# Mutating a minibinder against a transglycosylase SLT domain-containing protein

The binder covered a mixed surface of helices and loops on its target, a transglycosylase SLT domain-containing protein. Aromatic and aliphatic side chains lay there among arginine-rich loops.

Target sequence: MDQLLTLPISPRDFVDKIVAPALALLPDAMDTPQARVMLTAIALQESALNARRQMPTGPARGLLQFEEGTRASRGGVWGVYLHEASRFWLDRLCRARGVPFAPREIWSALETDDVLAAGVARLLLFTDPRRLPAIHDTNGAWDLYARTWRPGKPHPTKWPDNHRRARQAAGVTDQP

Starting binder, 63 residues: MDKEEVYEALAEIKLKIQMIRSQLNDIDDEEDKEFEKLSKEIDKMAREVLKELGIDLDKIEEE

The binder's first helix lay against target Ala29, Phe88, Trp89 and Phe126, its second passed target Glu84 and Pro129, and its tail reached target Arg71 and Trp78. All structures and effects on binding described here were computed rather than measured. Each mutant was built from the incumbent, the best binder so far, and compared with it.

1. Leu57 to Phe changed a tail residue that rested against target Leu82, Glu84 and Arg87. Relative to the incumbent, the mutant was predicted to bind worse. The ring also reached target His83, but binder Asp43 lost its hydrogen bond to that histidine and binder Ile60 left target Tyr81. The extra bulk may have displaced its neighbours.

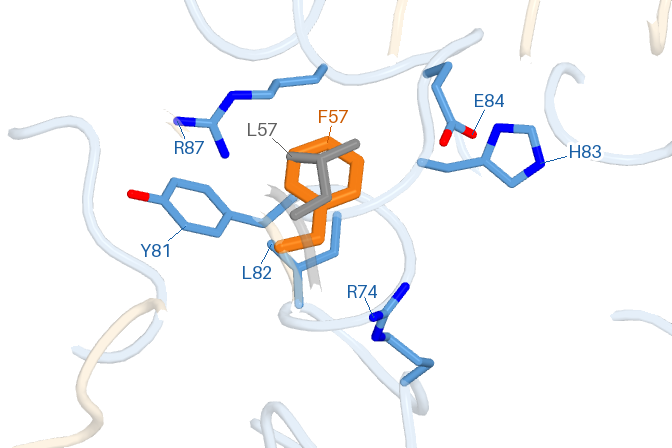
Leu57 to Phe near target Leu82, His83, Glu84 and Arg87, with the old side chain gray, the new one orange and target residues blue. The close-ups each come from a single predicted structure, whose polar contacts are dashed; some don't hold up in repeat predictions, and the text doesn't count them.

2. Arg21 to His altered a first-helix residue that hydrogen-bonded to the backbone of target Pro129 and touched Arg130 and Arg131. By the model's reckoning, the mutant bound about as well as the incumbent. His21 and binder Leu24 both made backbone hydrogen bonds to target Arg131, apparently offsetting the lost bond. The mutation was not kept.

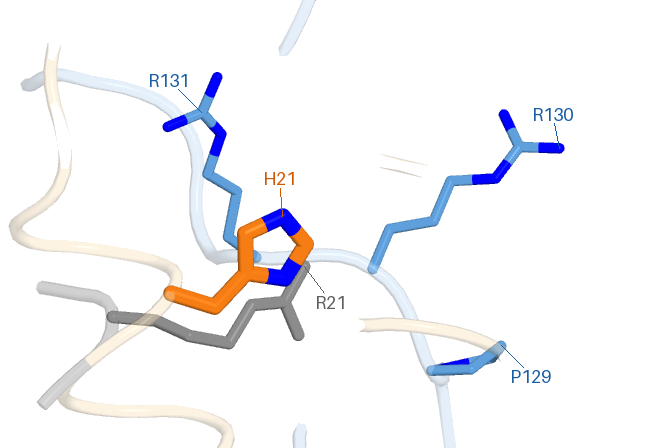
Arg21 to His beside target Pro129, Arg130 and Arg131.

3. Asp43 to Asn neutralized a second-helix residue that hydrogen-bonded to target His83 and sat near the like-charged Glu84. Predicted binding went down. Asn43 still touched target Glu84 but missed the histidine, so any relief from repulsion seemingly failed to repay that loss.

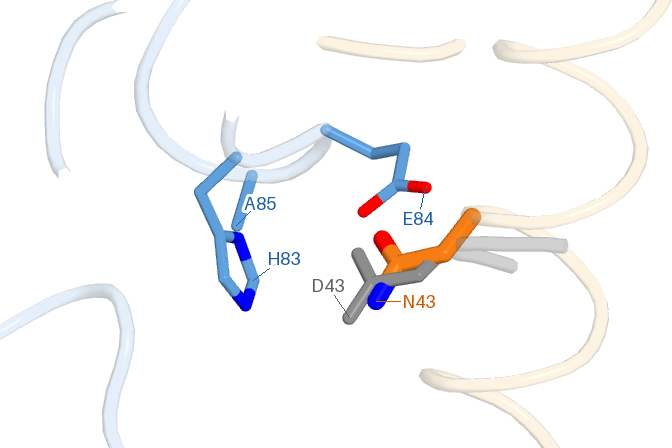
Asp43 to Asn beside target His83, Glu84 and Ala85.

4. Asp32 to Ile replaced the second helix's salt-bridge partner for target Arg131. The computed call was much weaker binding. Ile32 found no lasting contact, and binder Arg21 slipped off target Arg130. A hydrocarbon cannot pair with arginine's charge, which probably loosened this end of the interface.

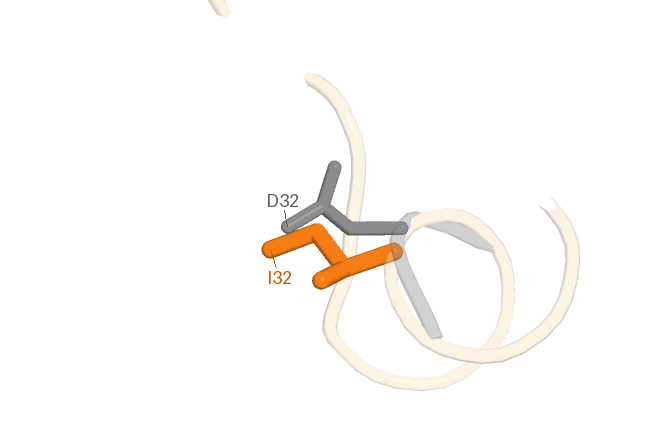
Asp32 to Ile, with the old binder overlaid on the new pose and no target residue near enough to draw.

5. Leu15 to Phe enlarged a first-helix residue nestled against target Pro27, Ala29 and Met30. The mutant was expected to bind far worse than the incumbent. Phe15 kept those partners and added target Phe126, while binder Asp43 lost its bond to target His83. The contacts hardly explain so large a drop, though the rigid ring may have fitted poorly.

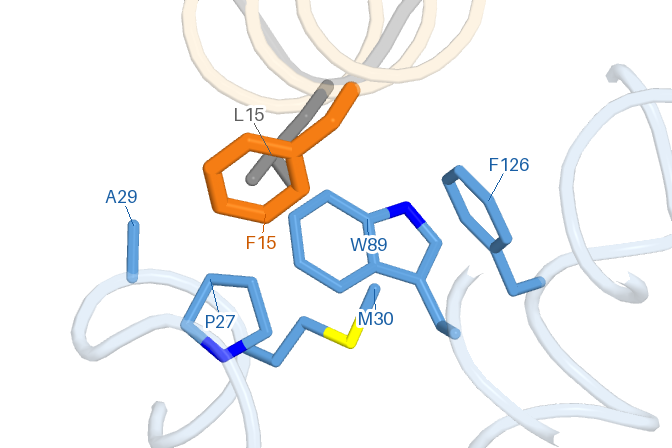
Leu15 to Phe among target Pro27, Ala29, Met30, Trp89 and Phe126.

6. Ser22 to Asn, Asn25 to Gly and Glu61 to Ala came together. The first two positions had no stable target contact, and Glu61 grazed target Trp78. The model rated this mutant a weaker binder. The new residues made only glancing contacts. Binder Asp26 gained a salt bridge to target Arg131, but binder Arg21 and Asp58 lost hydrogen bonds to target Pro129 and Arg71, respectively. No single mutation could be blamed.

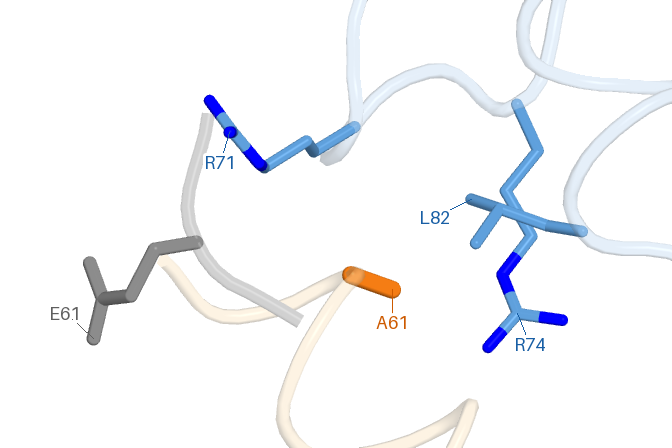
Glu61 to Ala near target Arg71, Arg74 and Leu82, with the old binder overlaid on the new pose.

7. Ala46 to Lys, Ile55 to Thr and Glu61 to Ile altered a residue touching target Glu84 and two that brushed target Arg87 and Trp78. With these mutations, predicted binding fell. Lys46 hydrogen-bonded to the backbone of target Glu84, while the other two stayed peripheral. Binder Tyr7 lost its bonds to the backbones of target Glu84 and Phe88, perhaps outweighing the gain.

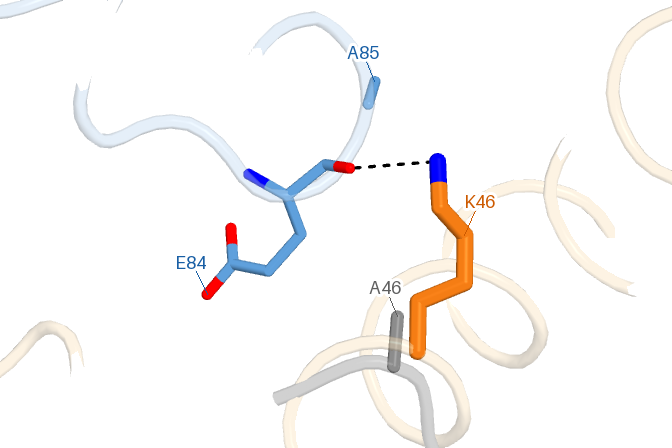
Ala46 to Lys beside target Glu84 and Ala85.

8. Glu62 to Arg reversed the charge of a tail residue that touched target Thr70, Arg71 and Trp78 and hydrogen-bonded to the Arg71 backbone. The computed verdict was weakened binding. Arg62 held none of these contacts, plausibly because a positive side chain was unwelcome beside the target's arginine.

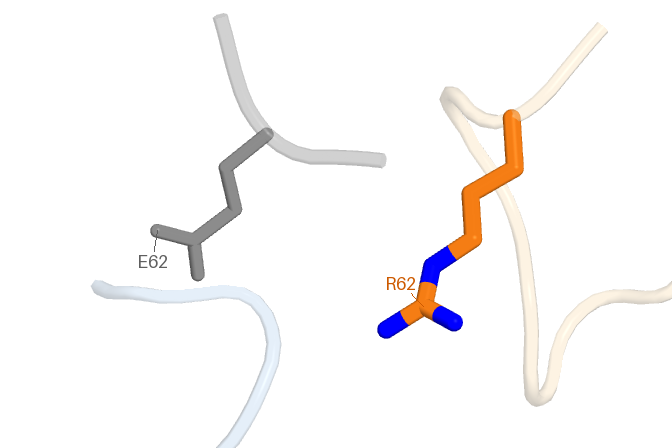
Glu62 to Arg, with the old binder overlaid on the new pose and no target residue within drawing range.

9. Lys14 to Met, Asp32 to Arg and Arg47 to Leu removed, respectively, a hydrogen bond to target His83 and salt bridges to target Arg131 and Glu84. Against the incumbent, the mutant was predicted to bind worse. The binder shifted: Met14 met target Glu84 and Phe88, Leu47 met target Arg87, and Arg32 had no regular partner. Losing those polar links together probably let it slide.

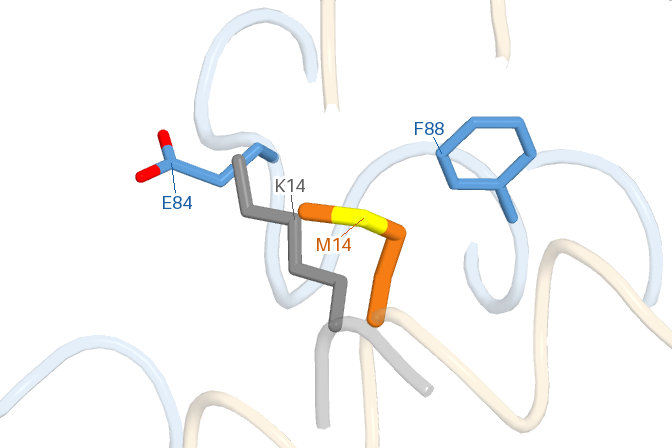
Lys14 to Met near target Glu84 and Phe88, with the old binder overlaid on the new pose.

10. Ala46 to Leu enlarged a second-helix residue lying against target Glu84. By the model's estimate, the mutant roughly matched the incumbent and was not adopted. Leu46 also reached target Ala85, while binder Asp43 lost its bond to target His83. There appeared to be room here, but little reward for filling it.

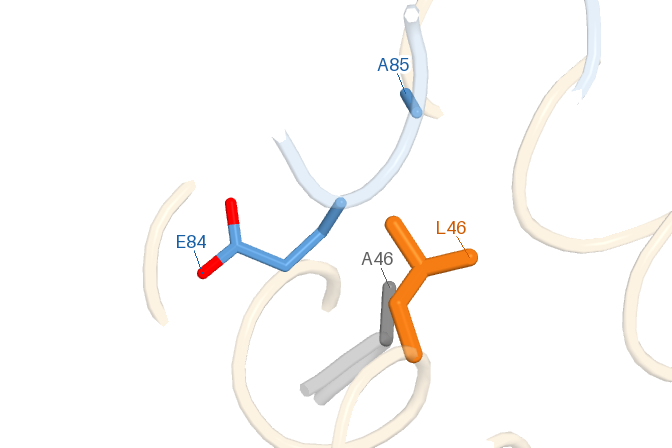
Ala46 to Leu beside target Glu84 and Ala85.

11. Lys59 to Phe changed a tail residue that only skimmed target Arg71. Modelled binding declined. The ring found no steady partner, and neighbouring binder Asp58 lost its backbone hydrogen bond to target Arg71. Even a marginal residue may help position the tail.

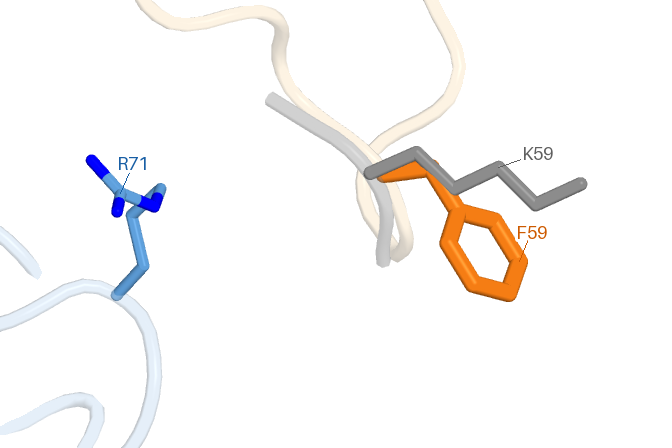
Lys59 to Phe near target Arg71.

12. Glu62 to Asn put a shorter, neutral residue at the tail's contact with target Thr70, Arg71 and Trp78. The prediction was for weaker binding. Asn62 merely brushed target Trp78. Together with the arginine mutant, this suggested that the site favored glutamate's combination of reach and negative charge.

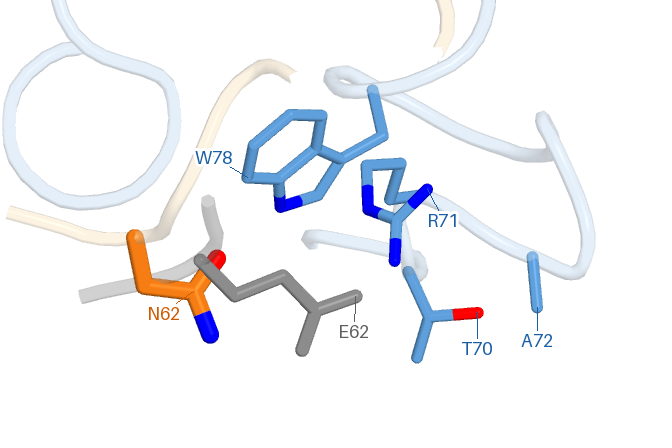
Glu62 to Asn near target Thr70, Arg71, Ala72 and Trp78.

13. Asp43 to Thr, Arg47 to Lys and Ile55 to Val changed the residues that hydrogen-bonded to target His83, salt-bridged to Glu84 and grazed Arg87. Relative to the incumbent, the mutant was expected to bind far worse. Lys47 kept the bridge and Val55 remained marginal, but Thr43 missed the histidine. Binder Glu36 and Lys40 also left target Pro129, suggesting that the combination unseated the second helix.

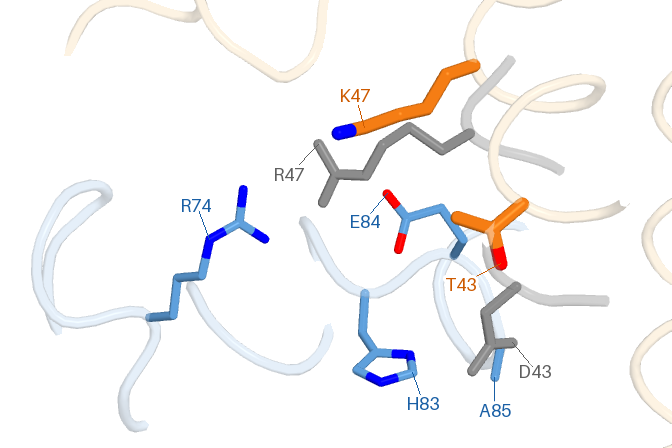
Asp43 to Thr and Arg47 to Lys near target Arg74, His83, Glu84 and Ala85.

14. Glu36 to Lys reversed the charge of a second-helix residue resting on target Pro129. The model judged the mutant about equal to the incumbent, which stayed in place. Lys36 and binder Lys40 both came away from the proline, while binder Gln18 gained a hydrogen bond to the backbone of target Phe126, possibly compensating.

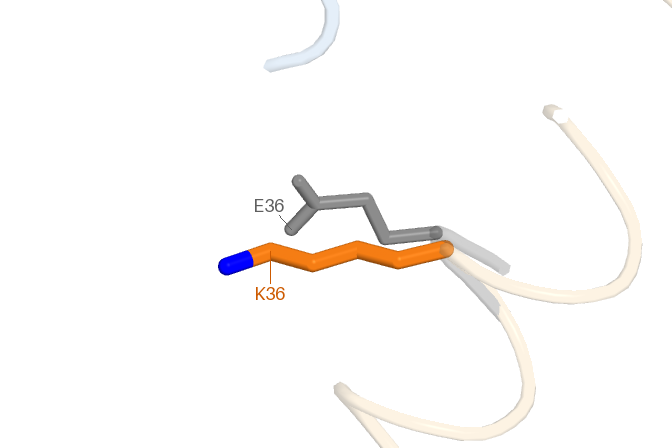
Glu36 to Lys, with the old binder overlaid on the new pose and no target residue close enough to show.

15. Arg21 to His, Ser22 to Asn and Arg47 to Lys were combined. Arg21 had contacted target Pro129 through Arg131, Ser22 had no lasting partner, and Arg47 had salt-bridged to target Glu84 near the like-charged Arg74. Predicted binding went up, and this mutant became the incumbent. His21 and binder Leu24 made backbone hydrogen bonds to target Arg131, while Asn22 touched that arginine and bonded to the backbone of target Leu132. Lys47 touched target Glu84 without the bridge or the nearby like charge. A better grip on the Arg131 loop was a plausible cause, but no mutation could take sole credit: His21 alone had been neutral, and the others had appeared only in weaker combinations.

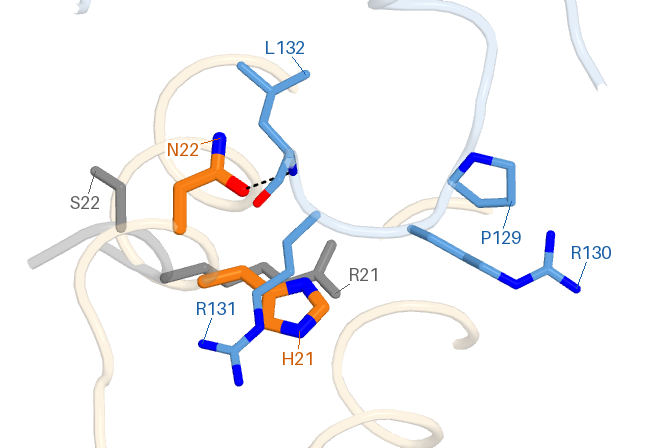
Arg21 to His and Ser22 to Asn along target Pro129, Arg130, Arg131 and Leu132.

16. Lys14 to Arg changed a first-helix residue that, in the new incumbent, hydrogen-bonded to target His83 and lay against Ala85 and Phe126. The computed call was improved binding, and the mutation was kept. Arg14 retained the packing but bonded to the backbone of target Phe126 instead of the histidine. Binder Gln18 gained a bond to the backbone of target Arg130, and binder Leu57 one to target Arg74. Arginine's longer reach and broad hydrogen-bonding tip probably suited the Phe126 backbone.

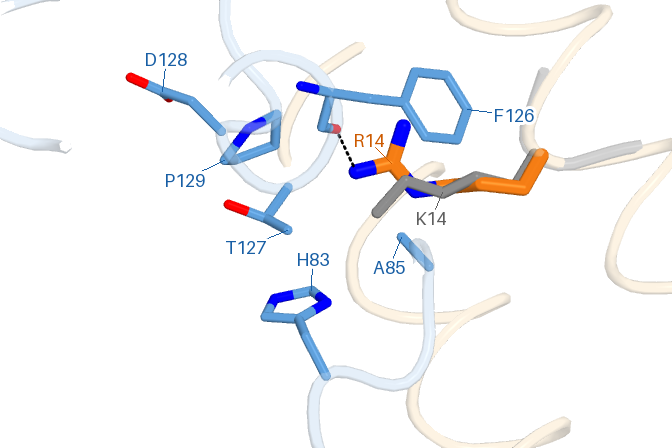
Lys14 to Arg near target His83, Ala85, Phe126 and Pro129.

The best design carried Lys14 to Arg, Arg21 to His, Ser22 to Asn and Arg47 to Lys. It was predicted to bind far better than the starting binder, with a confidently modelled interface.

Final binder: MDKEEVYEALAEIRLKIQMIHNQLNDIDDEEDKEFEKLSKEIDKMAKEVLKELGIDLDKIEEE

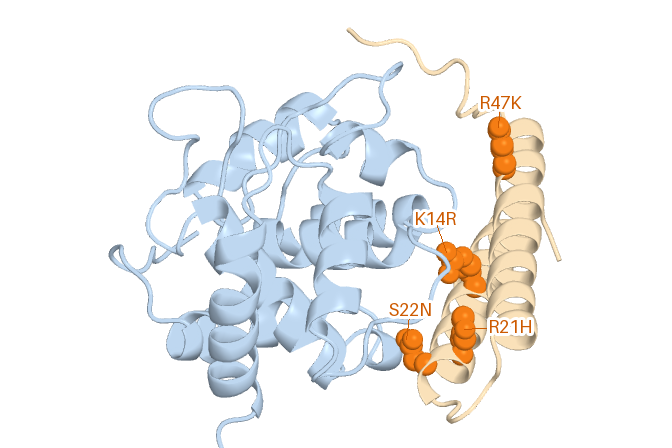
The final complex, with the target pale blue, the binder pale orange and side chains that differ from the start as orange spheres.

The predictions favored a first helix that combined nonpolar packing with hydrogen bonds to the target's backbone. Binder Tyr7, Ala11 and Leu15 covered the patch around target Ala29, Phe88 and Trp89. Arg14, Gln18, His21 and Asn22, with Leu24 just beyond the helix, supplied bonds along the target stretch from Phe126 to Leu132. In the tail, Leu57 and Ile60 provided aliphatic packing around target Leu82, while acidic Asp58 and Glu62 met target Arg74 and Arg71.

The predictions also favored keeping aspartate at binder positions 32 and 43, although neither the bridge to target Arg131 nor the bond to His83 persisted in the final model. Positions 36 and 46 each tolerated a substitution without gain. They argued against phenylalanine at binder positions 15, 57 and 59, and against neutralizing or reversing the charge at position 62.